Scientist: The target is a DNA-binding protein from Xanthomonadaceae, or possibly one domain of it: MQQPAPGLDLNRKVRAAFIAQGTTLKGWCRDNDIRFSNARECLIGSRNGPKSQALRARIIKASGMRAAA

The starting binder is a 124-residue nanobody: EVQLVESGGGLVRAGGSLRLSCAASLRSFTLSIMAMGWFRQDPGKEREFVAAILWSDGDTSYPDSVKGRFTISKDNARNAVYLQMNNLKPEDTAVYYCAVVVLDTSTDELYLYWGQGTQVTVSS

Predicted starting complex, target first:
Amino acid sequence: MQQPAPGLDLNRKVRAAFIAQGTTLKGWCRDNDIRFSNARECLIGSRNGPKSQALRARIIKASGMRAAA
Amino acid sequence: EVQLVESGGGLVRAGGSLRLSCAASLRSFTLSIMAMGWFRQDPGKEREFVAAILWSDGDTSYPDSVKGRFTISKDNARNAVYLQMNNLKPEDTAVYYCAVVVLDTSTDELYLYWGQGTQVTVSS
Repeated sequence: MQQPAPGLDLNRKVRAAFIAQGTTLKGWCRDNDIRFSNARECLIGSRNGPKSQALRARIIKASGMRAAA
Repeated sequence: EVQLVESGGGLVRAGGSLRLSCAASLRSFTLSIMAMGWFRQDPGKEREFVAAILWSDGDTSYPDSVKGRFTISKDNARNAVYLQMNNLKPEDTAVYYCAVVVLDTSTDELYLYWGQGTQVTVSS
């Protein structure tokens, strides 16, 4: 599987995936000491450096989406 | 403006199977299904996640307690999801709720809607 491209579509899908599992992206961010704005920007792609790419992958994995690690 | 209709619950012996169905009706063209899924609830407890399927990709998610025994599938044309429950155990006894996550494209907001619930009882 290939990692989804950042953008509005990924942001919407990740947020929906958390909700479908009984949680929220915002709640996950709070529990992991991550600023929600940073998570959103990583998913949308407005932040795309190495740390942002790692955070994006971590969020996708936590959401339960099937993506390349 | 979202309605969910569930069916398929009942009484079954341990080791048996049941198939739950749920169809969503969306009453606005700005609404889009993003995911559907199933939760279950014992009396006095919070609802427990059981299965989810992402609408466009078909990716699925399950907790360890049901993984390998339960399978979620979808029919995009009918806005429906199904839960095939195999090798049922007494601890699977619960009210099962269909859930749908809907995006309102006009506001970019996500909403979670629930069905009325269907009883599944697994006897020894």

Where do the two meet?

Colleague: Mainly along a helical stretch of the target. Its Ala16, Ala17, Ile19 and Ala20 offer a nonpolar surface, bordered by Arg12, Lys13, Arg15 and Gln21. The binder covers this with CDR1, CDR2, CDR3 and framework residues, and CDR2 also reaches the target's loop at Met65 and Arg66. Numbering is sequential along each chain, with no antibody scheme. All structures and binding effects here are computed by a model rather than measured.

Scientist: Call the best design at any point the incumbent. Does the p.Asp57Tyr variant, in CDR2, bind less well than the starting design?

Colleague: No, it is predicted to bind better, and it becomes the incumbent. Asp57 makes a salt bridge with target Lys13, whereas Tyr57 makes a backbone hydrogen bond to target Arg66. Nearby, binder Asp59 gains a salt bridge with that arginine and contact with target Met65. Binder Ser61 trades its hydrogen bond to target Gln21 for packing, and binder Asp108 loses its bonds to target Arg15. A closer fit to the loop may outweigh those losses.

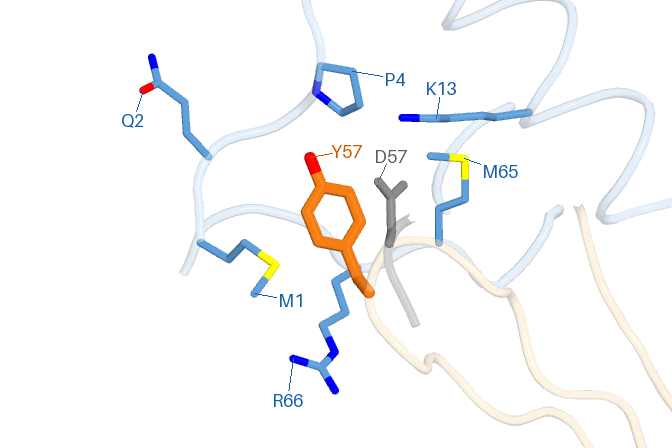
The p.Asp57Tyr change, with the old side chain in gray, the new one in orange and target residues, including Lys13, Met65 and Arg66, in blue. The close-ups each come from a single predicted structure, whose polar contacts are dashed; only those that persist from model to model count as bonds in the text.

Scientist: Is the variant with p.Asp59Tyr and p.Ser61Arg, both in CDR2, expected to keep, gain or lose binding?

Colleague: It is expected to gain binding, so both changes join the incumbent. Tyr59 gives up the aspartate's salt bridge and hydrogen bond to target Arg66, but lies along the target's Met65, Arg66 and now Ala67. Arg61 still touches target Gln21, and its length lets it reach target Gly64 and hydrogen-bond to the backbone of target Ala62. Binder Tyr57 loses its backbone bond. Broader coverage of the loop probably helps, though the credit cannot be divided between the changes.

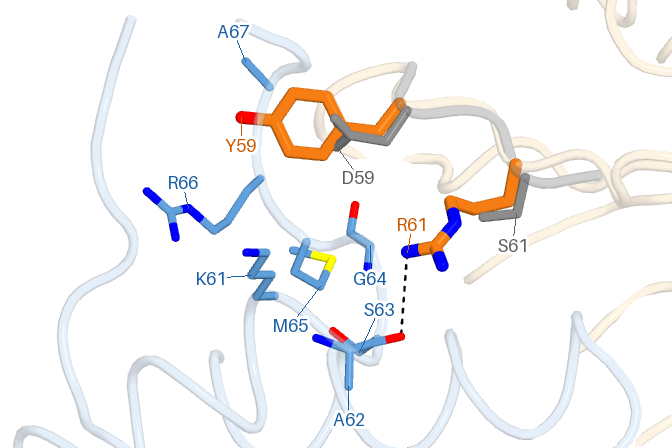
The p.Asp59Tyr and p.Ser61Arg changes beside target residues Lys61 through Ala67.

Scientist: Which better describes the variant with p.Ser56Asn in CDR2 and p.Leu103Phe in CDR3: a stronger binder than the incumbent, or a weaker one?

Colleague: Neither; predicted binding is about equal, and the incumbent stays. Asn56 touches target Lys13 without the serine's hydrogen bond, while Phe103 rests against target Arg12 as leucine does. Both changes may be neutral, or their effects may cancel.

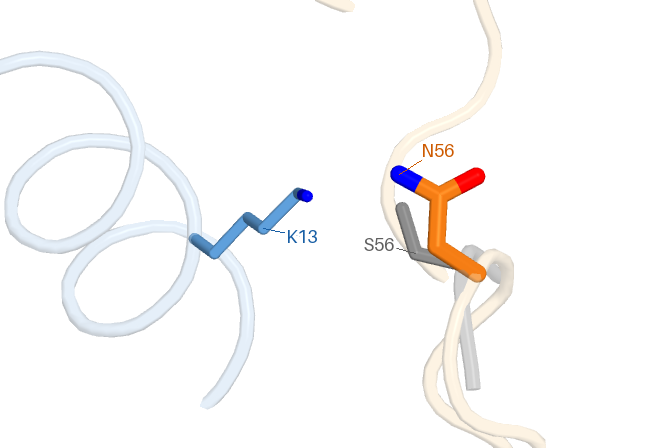
The p.Ser56Asn change beside target Lys13.

Scientist: Does the p.Leu103Tyr variant bind less well than the incumbent?

Colleague: No, about as well in the prediction, and it is not adopted. Tyrosine keeps leucine's contact with target Arg12 and adds a hydrogen bond to it. That bond may merely replace ones both groups would make with water.

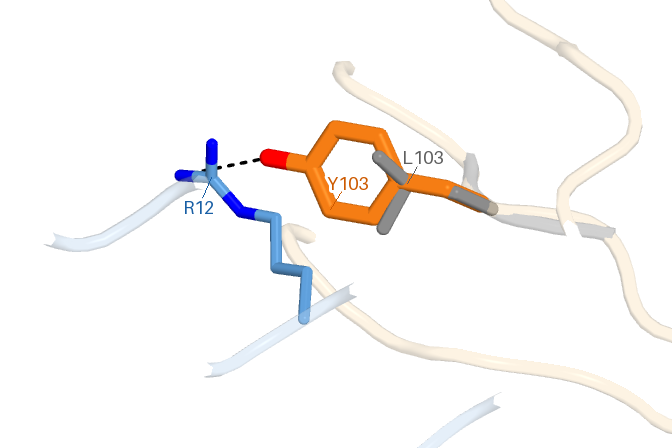
The p.Leu103Tyr change beside target Arg12.

Scientist: Should I expect p.Leu110Glu, in CDR3, to keep, gain or lose binding?

Colleague: It is predicted to lose a great deal. Leu110 lies against the target's Arg15, Ala16 and Ile19. The variant cannot be placed reliably, so its contacts are unknown. Burying a charge beside alanine and isoleucine is plausibly costly, even with an arginine nearby.

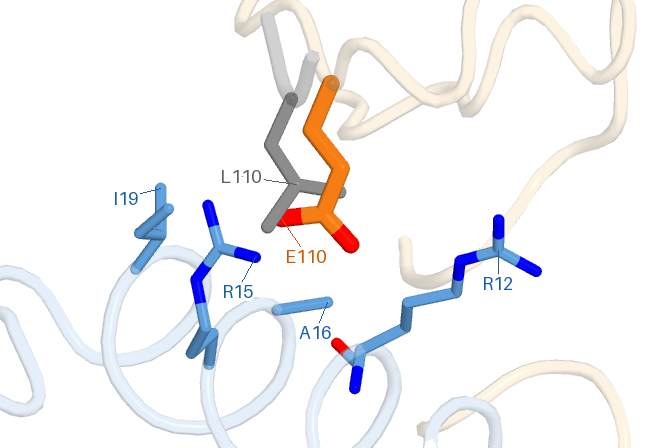
The p.Leu110Glu change, overlaid on the incumbent's pose, with target Arg12, Arg15, Ala16 and Ile19.

Scientist: Is the p.Leu112Phe variant, also in CDR3, a stronger binder than the incumbent or a weaker one?

Colleague: A weaker one, by prediction, so leucine stays. Both side chains touch target Ile19, and the contacts alone do not explain the difference. The flat, larger ring may fit that branched residue less comfortably.

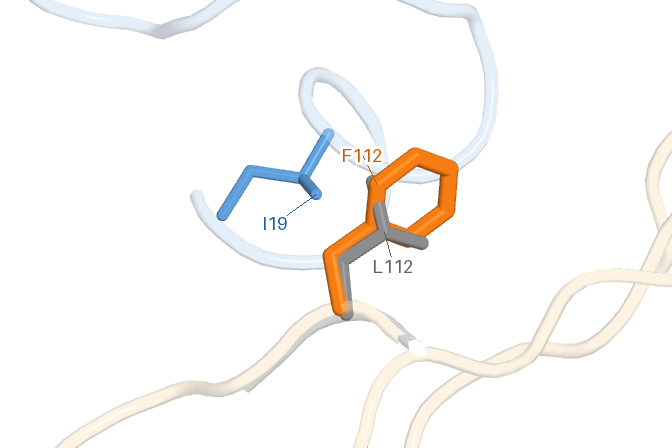
The p.Leu112Phe change beside target Ile19.

Scientist: Does the p.Arg61Lys variant bind less well than the incumbent?

Colleague: Yes, its computed binding is weaker, and arginine stays. Lysine keeps the positive charge and the contact with target Gln21, but loses the target's Gly64 and the hydrogen bond to its Ala62 backbone. This suggests that arginine's reach and broad guanidinium group matter beyond its charge.

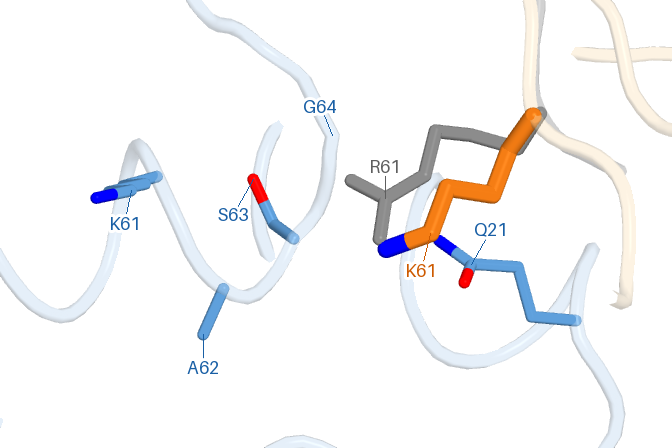
The p.Arg61Lys change with target residues including Gln21, Ala62 and Gly64.

Scientist: What is expected of p.Leu54Tyr in CDR2 together with p.Val101Asp in CDR3: binding kept, gained or lost?

Colleague: A large loss is expected, and neither change is kept. In the incumbent, Leu54 touches target Ala17 and Met65, while Val101 sits on target Ala16, Ile19 and Ala20. No trustworthy arrangement emerges for the variant. Aspartate would bring charge to a nonpolar patch and tyrosine could crowd its neighbours, so either or both may be responsible.

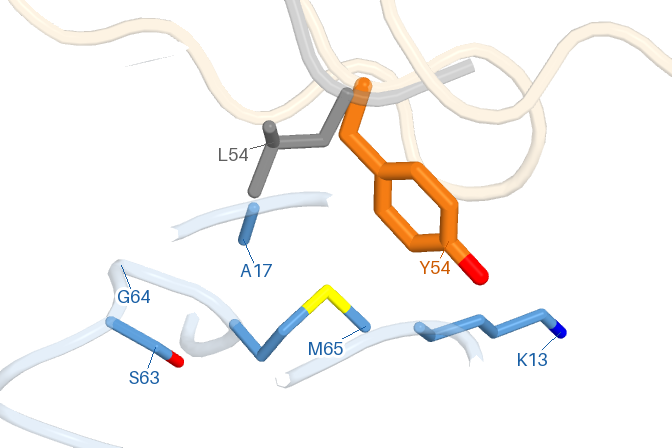
The p.Leu54Tyr change, overlaid on the incumbent's pose, with target residues including Ala17 and Met65.

Scientist: Which describes the p.Tyr59Gly variant, stronger than the incumbent or weaker?

Colleague: Weaker, as modelled, so tyrosine stays. Its ring spans the target's Met65, Arg66 and Ala67, whereas glycine only grazes target Gly64. The lost packing is the likely cause, and glycine may also make CDR2 floppier.

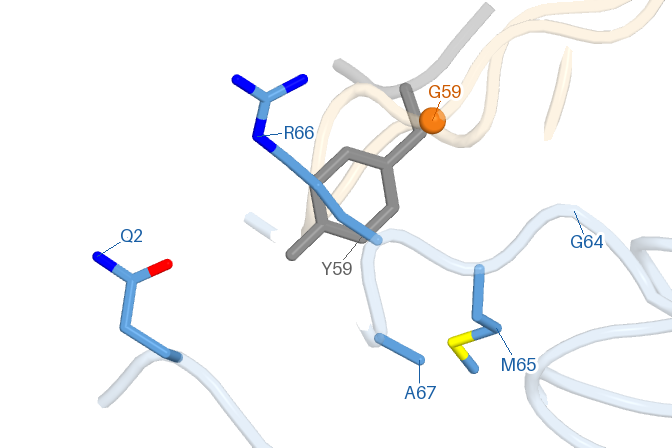
The p.Tyr59Gly change with target Gln2 and Gly64 through Ala67.

Scientist: Does the variant combining p.Arg61Ser with p.Asp108Val, in CDR3, bind less well than the incumbent?

Colleague: Yes, far less well in the prediction, and it is dropped. Ser61 hydrogen-bonds to target Gln21 but lacks the arginine's reach to target Ala62 and Gly64. Val108 hardly meets target Arg12, with which the aspartate forms a salt bridge. Both losses could contribute, and their shares are unknown.

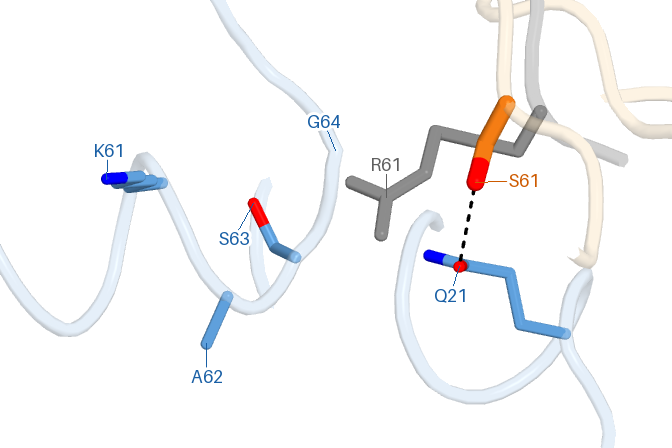
The p.Arg61Ser change with target residues including Gln21, Ala62 and Gly64.

Scientist: Is the variant with p.Tyr59Ile and p.Val101Tyr likely to keep, gain or lose binding?

Colleague: It is predicted to lose heavily, and the incumbent stands. Its position on the target is too uncertain to give contacts. Isoleucine may cover the target's Met65 to Ala67 less well than the ring, and tyrosine may be too bulky for valine's place against the helix. Neither can be blamed alone.

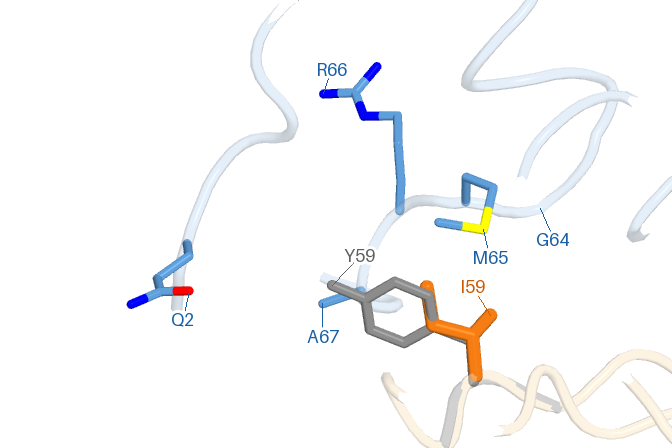
The p.Tyr59Ile change, overlaid on the incumbent's pose, with target Gln2 and Gly64 through Ala67.

Scientist: Is the p.Tyr57Leu variant a stronger or a weaker binder than the incumbent?

Colleague: Neither; its modelled binding is about the same, so tyrosine remains. Tyr57 now rests against target Met65, which leucine only brushes. That contact seems to matter little, and the earlier gain at this position may owe more to removing aspartate than to adding a ring.

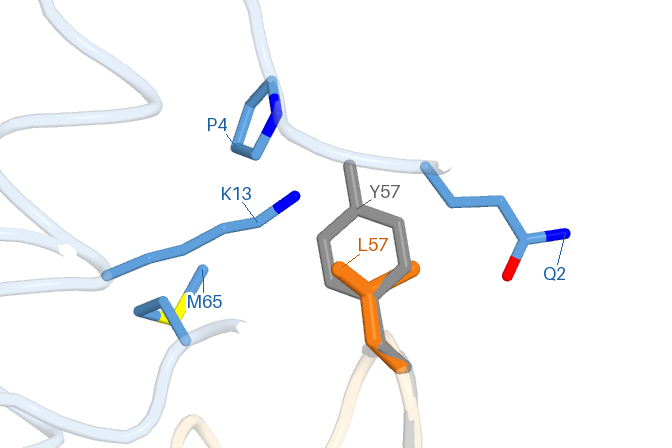
The p.Tyr57Leu change with target Gln2, Pro4, Lys13 and Met65.

Scientist: Does the p.Val101Ile variant bind less well than the incumbent?

Colleague: Yes, it is predicted to bind far less well, and valine stays. Both residues touch the target's Ala16, Ile19 and Ala20, so the contacts do not account for the drop. Perhaps the space against the helix is too tight for even one more carbon.

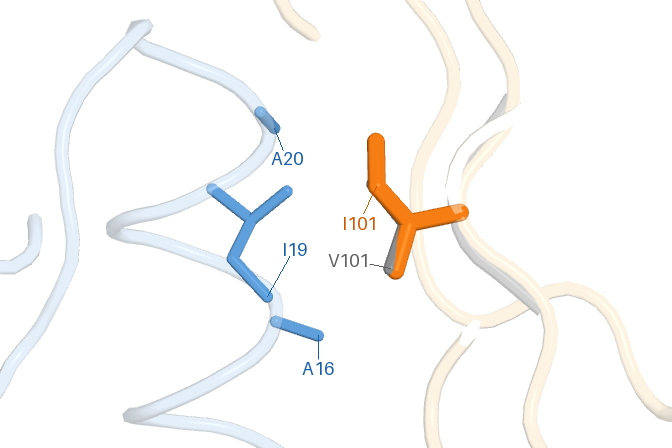
The p.Val101Ile change with target Ala16, Ile19 and Ala20.

Scientist: Would p.Met34Ile, in CDR1, be expected to keep, gain or lose binding?

Colleague: The expectation is a large loss, so methionine stays. Met34 lies across the target's Arg12, Lys13 and Ala16, while the variant finds no dependable placement. A flexible, unbranched chain may settle among those residues in a way that shorter, branched isoleucine cannot.

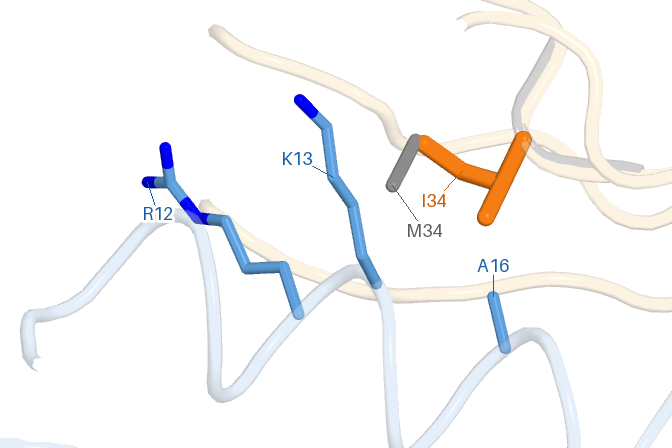
The p.Met34Ile change, overlaid on the incumbent's pose, with target Arg12, Lys13 and Ala16.

Scientist: Which better describes the p.Leu110Ala variant, stronger than the incumbent or weaker?

Colleague: Much weaker, by prediction, and it is discarded. The modelled complex is unreliable, but alanine is presumably too short to fill leucine's place against target Arg15, Ala16 and Ile19. Together with the glutamate result, this suggests that the position needs nonpolar bulk.

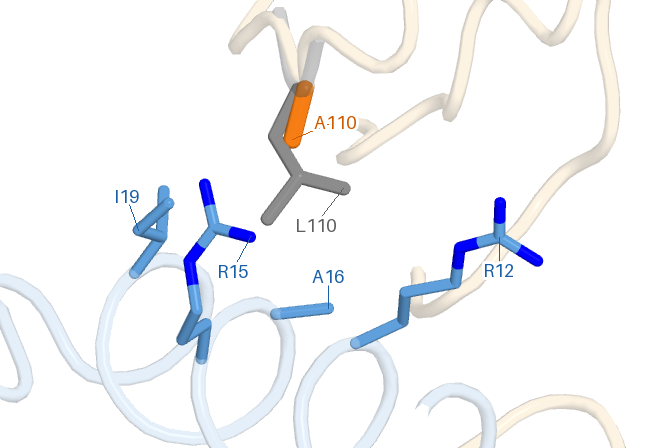
The p.Leu110Ala change, overlaid on the incumbent's pose, with target Arg12, Arg15, Ala16 and Ile19.

Scientist: Does the p.Ser56Glu variant bind less well than the incumbent?

Colleague: No, it is predicted to bind better, and it becomes the incumbent. Glu56 keeps the packing against target Lys13 and replaces serine's hydrogen bond with a salt bridge. Binder Tyr57 also gains contact with target Gln2 and Lys13, and binder Tyr59 hydrogen-bonds to the backbone of that Gln2. These gains apparently outweigh any repulsion between the glutamate and the target's nearby Asp9.

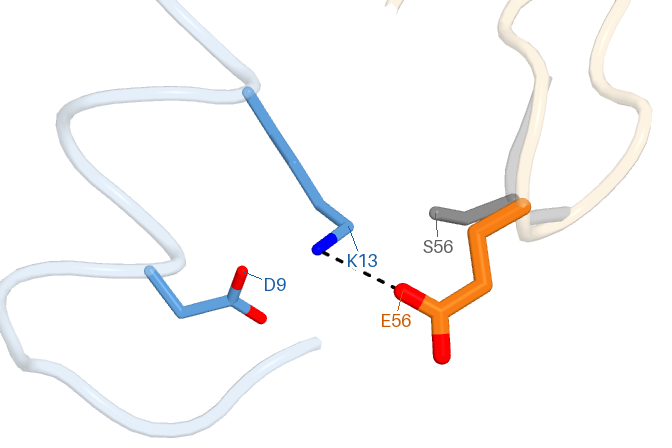
The p.Ser56Glu change with target Asp9 and Lys13.

Scientist: Which design is best overall?

Colleague: The one carrying p.Ser56Glu, p.Asp57Tyr, p.Asp59Tyr and p.Ser61Arg, all in CDR2. Its interface is confidently modelled, and its predicted binding is far better than at the start. Its sequence is: EVQLVESGGGLVRAGGSLRLSCAASLRSFTLSIMAMGWFRQDPGKEREFVAAILWEYGYTRYPDSVKGRFTISKDNARNAVYLQMNNLKPEDTAVYYCAVVVLDTSTDELYLYWGQGTQVTVSS

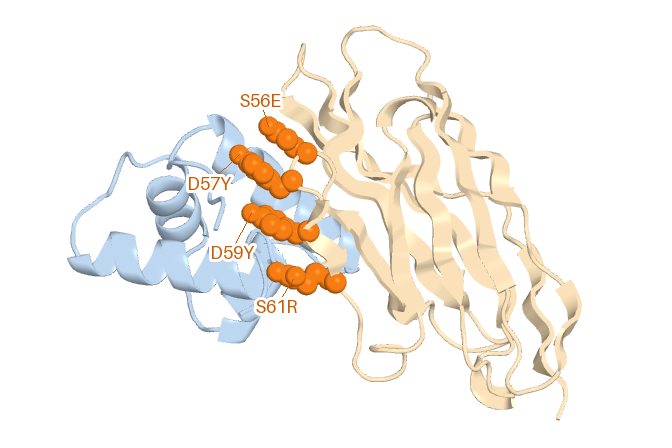
The whole final complex, with the target in pale blue, the binder in pale orange and the side chains that differ from the start as orange spheres.

Scientist: What does this target want from a binder?

Colleague: Against the target's helix, the predictions favor closely fitted nonpolar side chains: the binder's flexible Met34, small Val101, and leucines at 110 and 112. Binder Phe39, Phe49, Ala52 and Leu54 add packing, and Asp108 pairs with target Arg12, though no variant isolates their contributions.

In CDR2, they favor a glutamate at 56 to pair with target Lys13, a broad side chain such as tyrosine at 59 along the target's Met65 to Ala67, and arginine at 61 to reach from target Gln21 to Gly64. Binder positions 57 and 103 are more forgiving, each accepting leucine or tyrosine.

They argue against a negative charge or a small residue at 110, extra bulk at 101 or 112, and removing the side chain at 59. Even conservative changes deserve caution, since isoleucine at 34 or 101 and lysine at 61 all weaken predicted binding.